The starting design is a 122-residue nanobody modelled against FliI, the flagellum-specific ATP synthase from Rhodospirillales. The target sequence may cover just one domain.

Target: MNTIEVGQRVKIPVHLLEAPFPDQVLAMIRCGTKDISGVIGKSEVLGLRGNKGFVAGEVLELKGDNVVLRVTKGLSAGTFSRSGKATLPLAWATENLALDDGA

Starting nanobody: QVQLVESGGGSVQAGGSLRLSCAASGSTSSILWMGWYRQAPGKQRELVAAITSNGEINYADFVKGRFTISRDNAKNTVYLQMNSLKPEDTAVYYCKATALDPRIPGTTVHYWGQGTQVTVSS

Computed backbone of the complex, before any changes:
């Protein structure tokens, strides 16, 4: 996307790996210096194709060189928080996010 | 880069309870999920319960209602509370962790503990 704005609904590309139970996948946002990942239901994955897909998100805040997104709660896994938020580098988001307008 | 140490196994009579612990150390922030598996003599290792880094919990059908998995994030320790034990629960119980591999982005690595024996006598 050329411009990222608060309130935009977006598709976030994810890499998919095996999860412990068959109705789940391990989803990973590969955004450079830090990957964001979590176990989510297969039903949360848009455009599932092999080991790739998208998850829905919403732009909440632009914060310096980063963008804060609301995401499926399983992807906010990390050290502690289950906030349903992910902080991604703005440069990566500009190059990799797509609008989620039903297409 | 992750080490897993199980404890809490032992012998108990049918109907009894045991609590297994699995302490994780090393690069624990990369752990995506942890789980318990068991292997009885002459049988294949089978998943018992798993807990994800975001707190989602799943159980194998055969242990629902009797076992509870939990996690203490401050100690990086996962527990398996086993109640109403039956002789068929006799097995070696293994802790597993699946983590991101920092050397190969986009991949995972699996770590196993050494196992702890659970014996349930009738």

Both chains are numbered sequentially, with no antibody numbering scheme. The nanobody's W33 (CDR1), L47 (framework) and A50 (CDR2) gather around P20 in a target loop, and L47 also reaches the neighboring F21. On the target's strands, binder residues L32, T52, L100 and T108 rest against L26, V39, M28 and L17, respectively. CDR2 adds hydrogen bonds through N54 and N58.

All structures and effects here come from computation, not from experiment. Each step is compared with the baseline, the best design up to that point.

Step 1, T108N, is expected to give a weaker binder. The CDR3 threonine lies against the target's L17, whereas the asparagine variant has no reliable placement. Losing the threonine's methyl group may matter in this setting, but there are no new contacts to judge by.

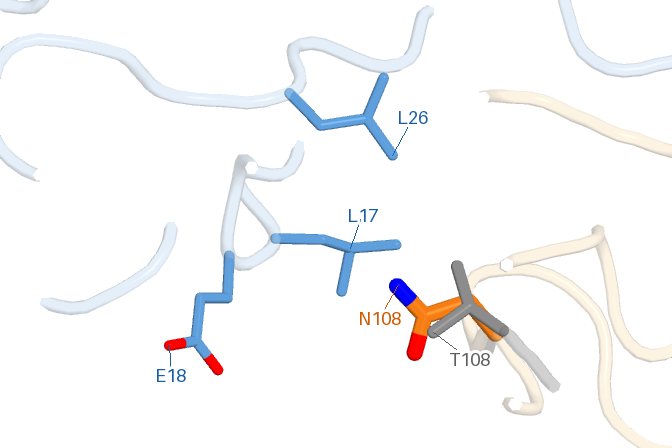
T108N near the target's L17, E18 and L26, with the old side chain gray, the new one orange and target residues blue. In every panel, a dashed line is a polar contact in that particular model; the text follows the consensus of the predictions, so the two can differ.

In step 2, N54H+N58F is expected to make a stronger binder, and it becomes the baseline. Both mutations are in CDR2. N54 touches and hydrogen-bonds to the target's G74 and R82, while H54 lies against T79 instead. N58 contacts the target's F21 and hydrogen-bonds to Q24; F58 gives up that bond but spreads over F21, Q24 and V39, a largely nonpolar patch that plausibly suits a ring.

The nanobody also shifts. Its W33 gains contact with the target's A19 and a hydrogen bond to the E18 backbone, and its K96 forms a salt bridge with E18. Neither mutation can be credited alone.

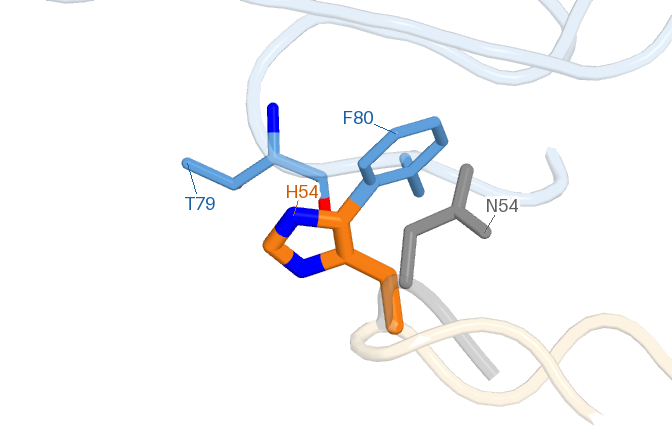
N54H by the target's T79 and F80, with the old binder laid onto the new pose.

With L32Q in step 3, a much weaker binder is expected. The CDR1 leucine meets the target's L26 in a hydrophobic contact, and with glutamine the complex cannot be modelled confidently. A polar amide is probably a poor partner for that leucine.

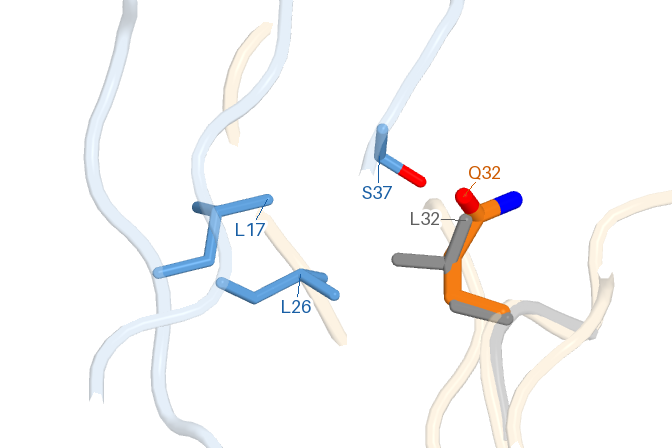
L32Q laid onto the earlier pose, with the target's L17, L26 and S37.

Step 4 makes W33Y, for which the expectation is a weaker binder. Tyrosine still covers the target's A19 and P20, but tryptophan's hydrogen bond to the E18 backbone is gone. The indole seems to do two jobs, offering a broad face and a well-placed donor, and tyrosine takes over only the first.

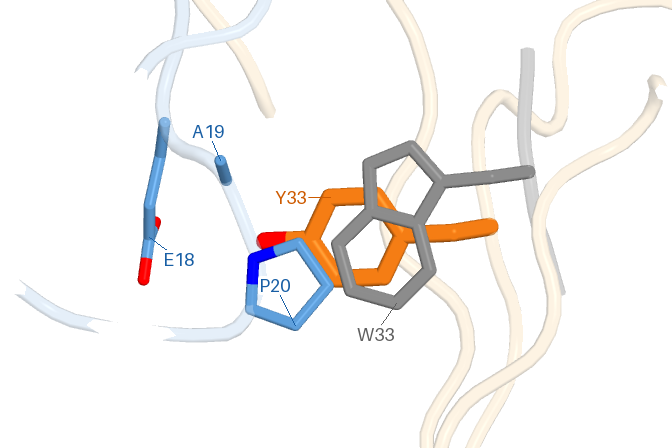
W33Y beside the target's E18, A19 and P20.

F58V, in step 5, is expected to be a weaker binder than the baseline. Where phenylalanine spans the target's F21, Q24 and V39, valine touches P20 and F21. The salt bridge from the binder's K96 to E18 also disappears. Valine is hydrophobic but apparently too short to cover the patch.

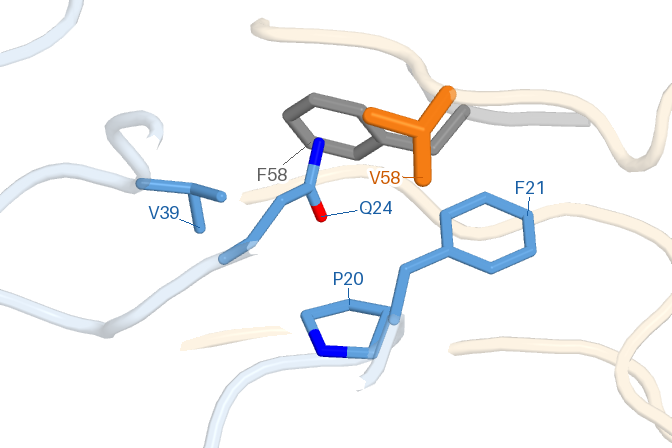
F58V with the target's P20, F21, Q24 and V39.

Step 6 introduces L32F, and the result is expected to be a far weaker binder. Leucine's contact with the target's L26 gives way to an uncertain docking. Together with L32Q, this suggests that the site cares about shape as well as hydrophobicity.

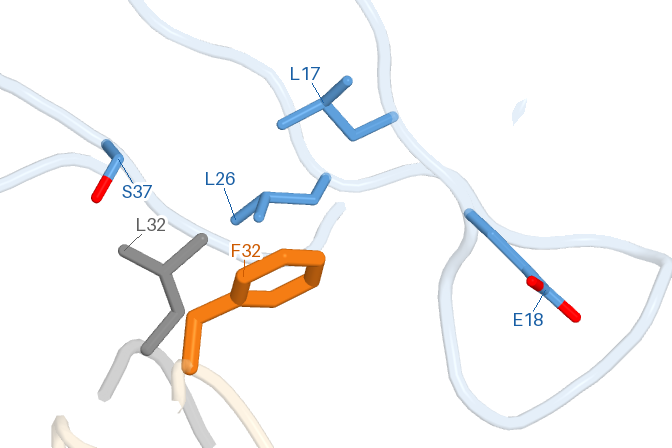
L32F among the target's L17, E18, L26 and S37.

T98V in step 7 yields what is expected to be a stronger binder, and it is carried forward. In CDR3, T98 has no consistent contact with the target, and V98 only grazes E18. So small a change in contacts does not explain the gain. Swapping a hydroxyl for a methyl may help the loop settle beside the interface.

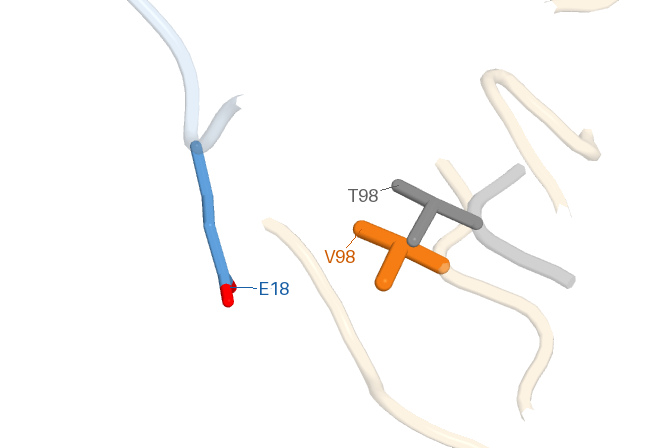
T98V next to the target's E18.

In step 8, T52Y is expected to leave a much weaker binder. The CDR2 threonine just brushes the target's V39, and the tyrosine variant finds no dependable pose. A lightly engaged residue need not have spare room around it, and the ring may crowd the interface.

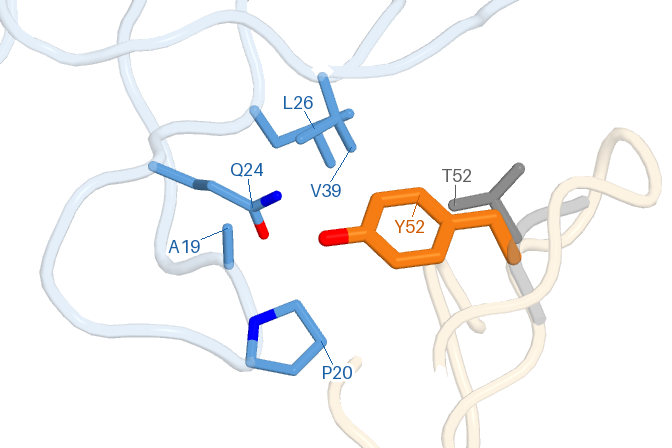
T52Y with the target's A19, P20, Q24, L26 and V39.

Step 9, G55T, is expected to bind about as well as the baseline, which stays. Neither residue at this CDR2 position keeps contact with the target. Elsewhere, the binder's L32 and L100 pick up the target's L17 and its E56 picks up V39, while L100 leaves M28. These rearrangements bring no net benefit.

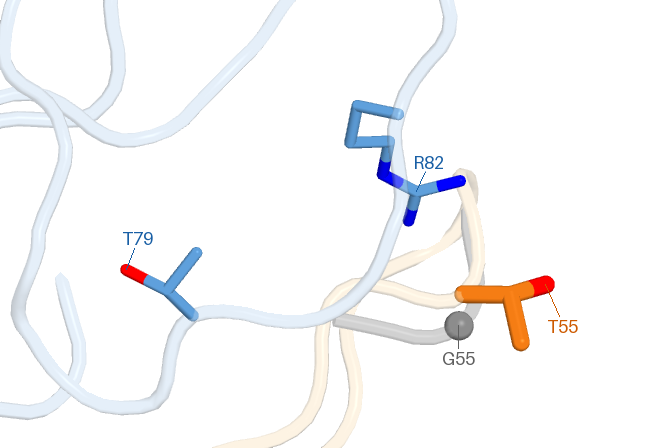
G55T with the target's T79 and R82.

A50P, in step 10, is expected to be a far weaker binder. Proline keeps alanine's contact with the target's P20 and adds F21, but the binder's K96 loses its salt bridge to E18. Proline is bulkier and restricts the backbone, either of which could disturb a close fit.

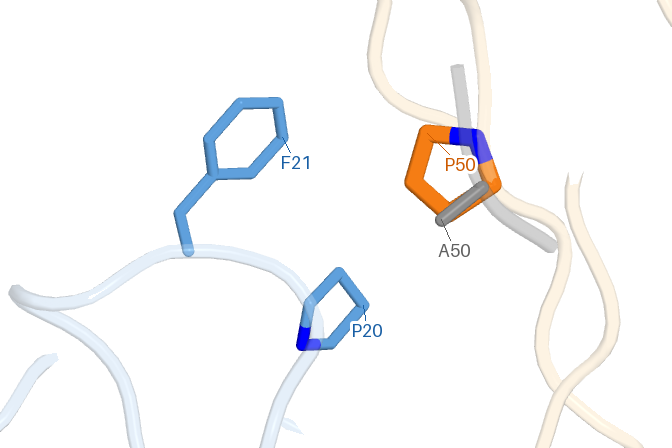
A50P against the target's P20 and F21.

Step 11 combines L32Y+E56L, and a much weaker binder is expected. Y32 keeps leucine's contact with the target's L26, adds L17 and hydrogen-bonds to S37. In CDR2, E56 touches the target's G78 and hydrogen-bonds to the V39 backbone; L56 cannot make that bond and lies on G38 and V39. The binder's F58 also loses Q24, and its L100 moves from M28 to L17. The two effects cannot be separated, though L32F already suggests that a ring fits poorly at 32.

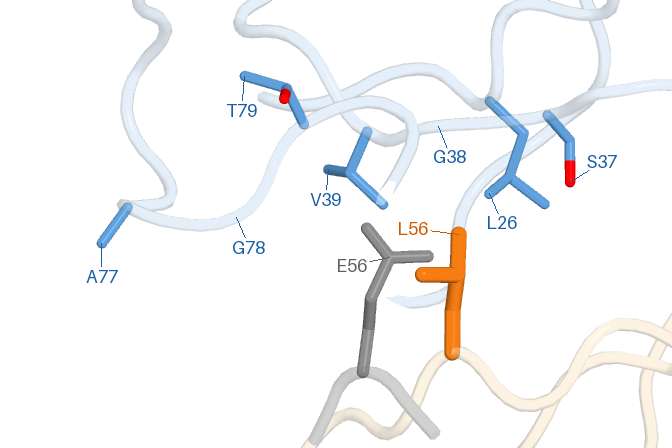
E56L with the target's L26, S37, G38, V39, A77, G78 and T79.

For W33R in step 12, the expectation is a far weaker binder. Tryptophan covers the target's E18, A19 and P20 and bonds to the E18 backbone, while the arginine variant has no trustworthy pose. Arginine could in principle pair with the glutamate, but its flexible chain is probably no substitute for the indole.

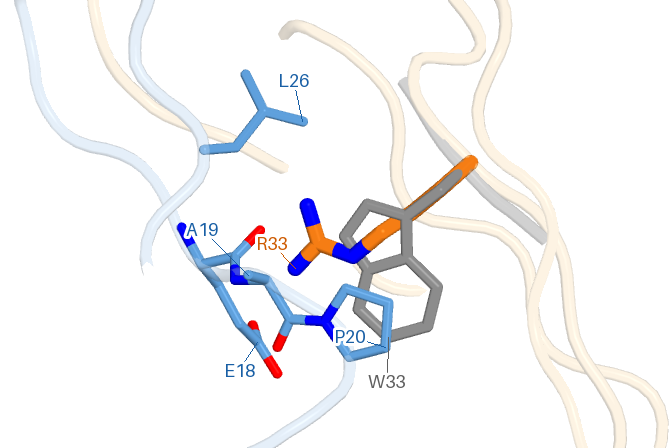
W33R laid onto the earlier pose, with the target's E18, A19, P20 and L26.

W33M+T108L, step 13, is expected to be a much weaker binder. It replaces both the tryptophan on the target's E18 to P20 stretch and the threonine on L17, and the new placement is uncertain. Methionine has neither a ring nor a hydrogen-bond donor, which fits the other results at 33, but L108 may share the blame.

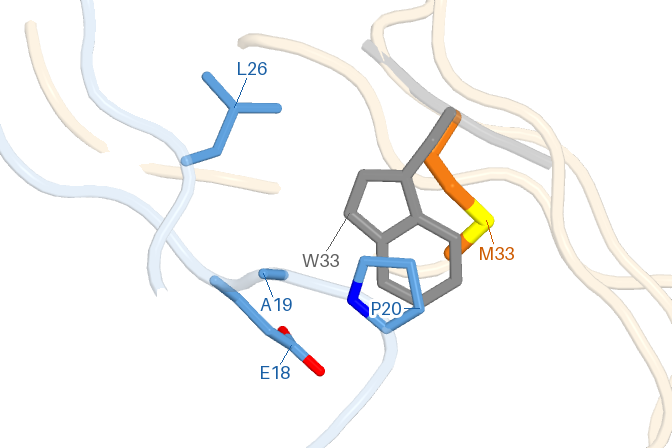
W33M laid onto the earlier pose, with the target's E18, A19, P20 and L26.

Step 14 makes A50V, giving what is expected to be a far weaker binder. Alanine sits directly on the target's P20, and valine leaves the docking unresolved. As with A50P, the likely reading is that there is little room beyond a methyl group.

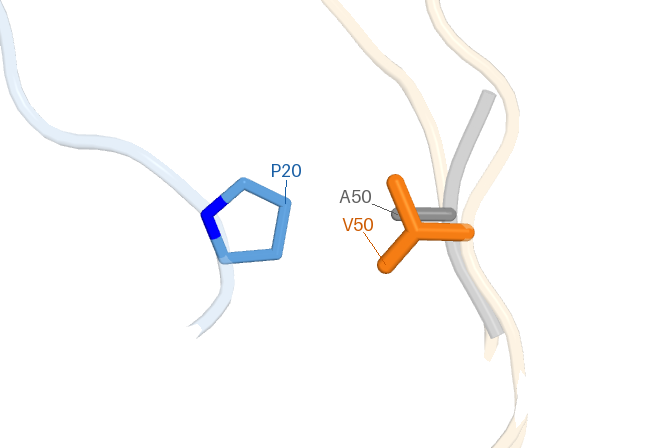
A50V facing the target's P20.

With A50M+F58L in step 15, a much weaker binder is expected. The baseline has alanine on the target's P20 and phenylalanine across F21, Q24 and V39; the variant cannot be placed with confidence. Enlarging residue 50 and removing the ring at 58 have each been unfavorable alone, so either could be responsible.

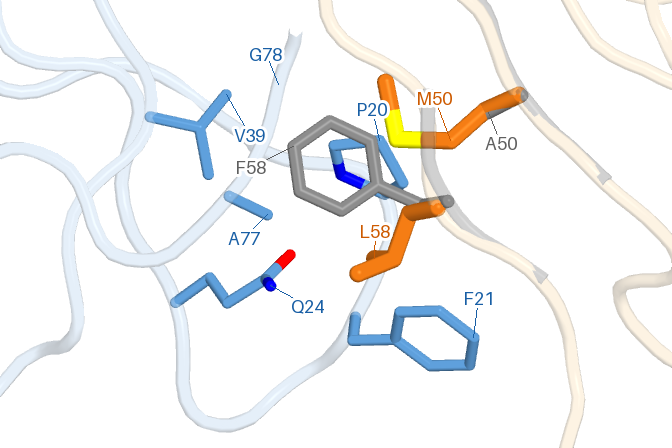
F58L and A50M laid onto the earlier pose, with the target's P20, F21, Q24, V39, A77 and G78.

In step 16, Y59Q is expected to be neither a stronger nor a weaker binder, and it is not kept. Both side chains only skim the target's F21, so this CDR2 position seems peripheral. New contacts from the binder's L32 to L17 and H54 to G78, and a backbone hydrogen bond from its G106 to the target's N51, make no evident difference.

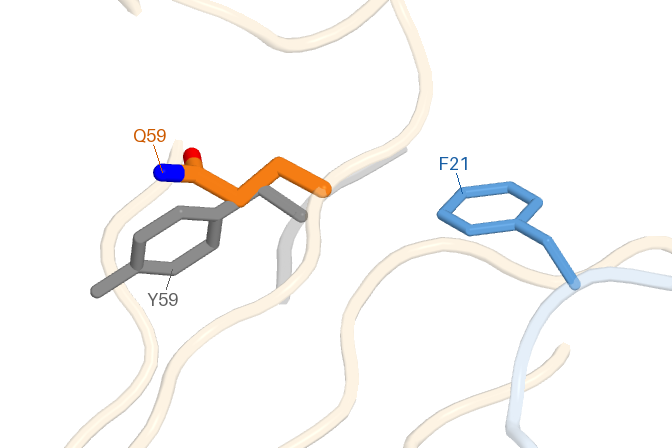
Y59Q near the target's F21.

Step 17, F58Y, is expected to produce a weaker binder. Tyrosine touches the same target residues as phenylalanine, F21, Q24 and V39, so the contacts do not account for the loss. The added hydroxyl may be awkward to accommodate without a hydrogen-bond partner.

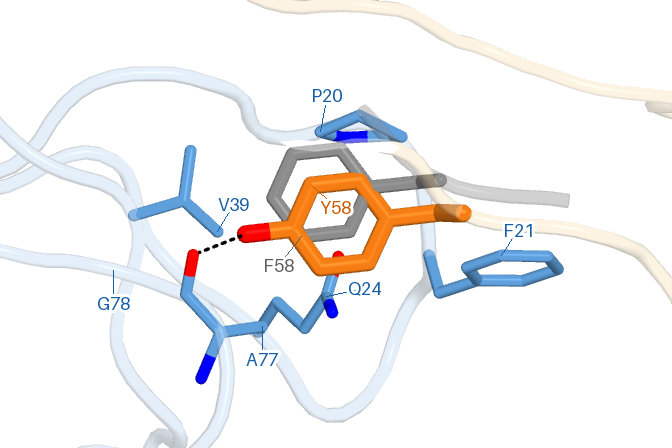
F58Y with the target's P20, F21, Q24, V39, A77 and G78.

Step 18 repeats T108N on the present baseline, where it is expected to give a stronger binder and is adopted. Asparagine keeps threonine's contact with the target's L17 and adds a hydrogen bond to the E18 backbone, and the binder's V98 now rests more fully on E18. The outcome is the reverse of step 1. The mutations adopted in between, and the shifted pose, may be what brings the amide within reach of that backbone.

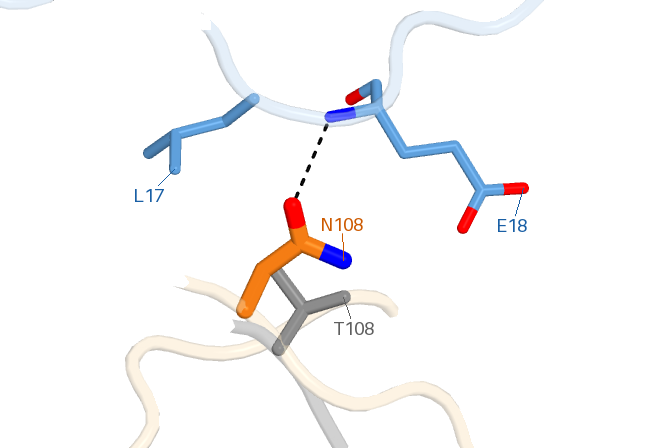
T108N beside the target's L17 and E18.

E56Q, in step 19, is expected to be about as strong a binder as the baseline, which is retained. In this baseline, glutamate has only a glancing contact with the target's V39. Glutamine lies against V39 and hydrogen-bonds to its backbone, but the bond brings no clear gain, perhaps because it merely replaces one to water.

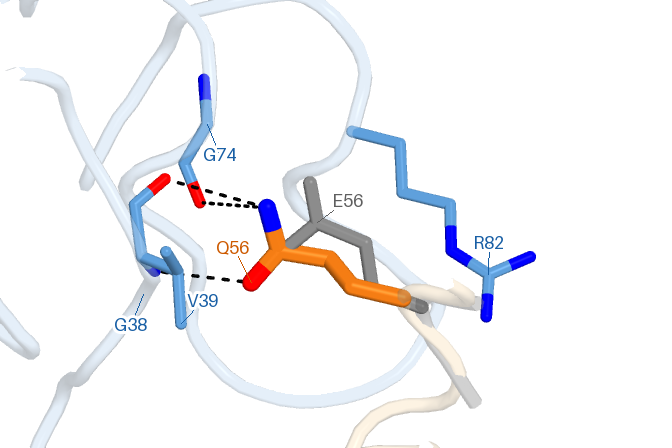
E56Q with the target's G38, V39, G74 and R82.

The best design overall is the one from step 18, carrying N54H+N58F+T98V+T108N. It is expected to be a far stronger binder than the start, although its modelled interface is only moderately confident.

Final nanobody: QVQLVESGGGSVQAGGSLRLSCAASGSTSSILWMGWYRQAPGKQRELVAAITSHGEIFYADFVKGRFTISRDNAKNTVYLQMNSLKPEDTAVYYCKAVALDPRIPGTNVHYWGQGTQVTVSS

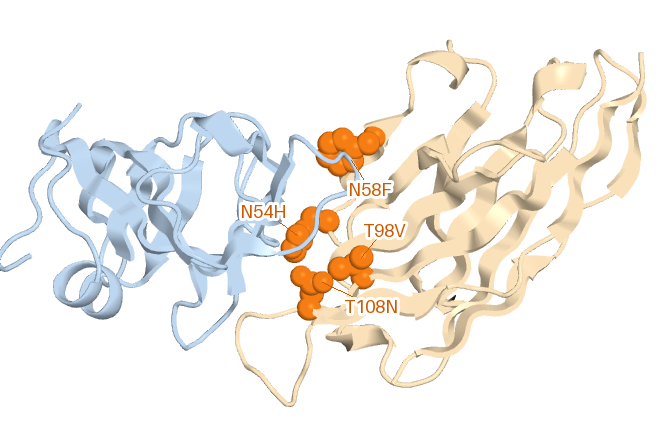
The final complex, with the target pale blue, the binder pale orange and side chains that differ from the start as orange spheres.

The predictions favor a binder that wraps the target's L17 to F21 stretch. Around P20 and F21, they favor tryptophan at binder position 33, a small alanine at 50 and phenylalanine at 58, which extends to Q24 and V39; L47 supports this cluster throughout. The target's E18 is the polar anchor. Its backbone hydrogen-bonds to W33 and N108, and it also has a salt bridge from K96, a hydrogen bond from H110 and contact with V98. Asparagine at 108 is favored only with the other adopted mutations in place. Binder leucines at 32 and 100 cover the target's L26 and M28, though 100 is never varied.

The predictions disfavor polar or aromatic replacements at 32, loss of the indole at 33, anything bulkier than alanine at 50, a large ring at 52, and a shorter or hydroxylated side chain in place of F58. G55T, E56Q and Y59Q make little difference, so added contacts at the margins appear to count for less than preserving the fit around the target's E18, P20 and F21.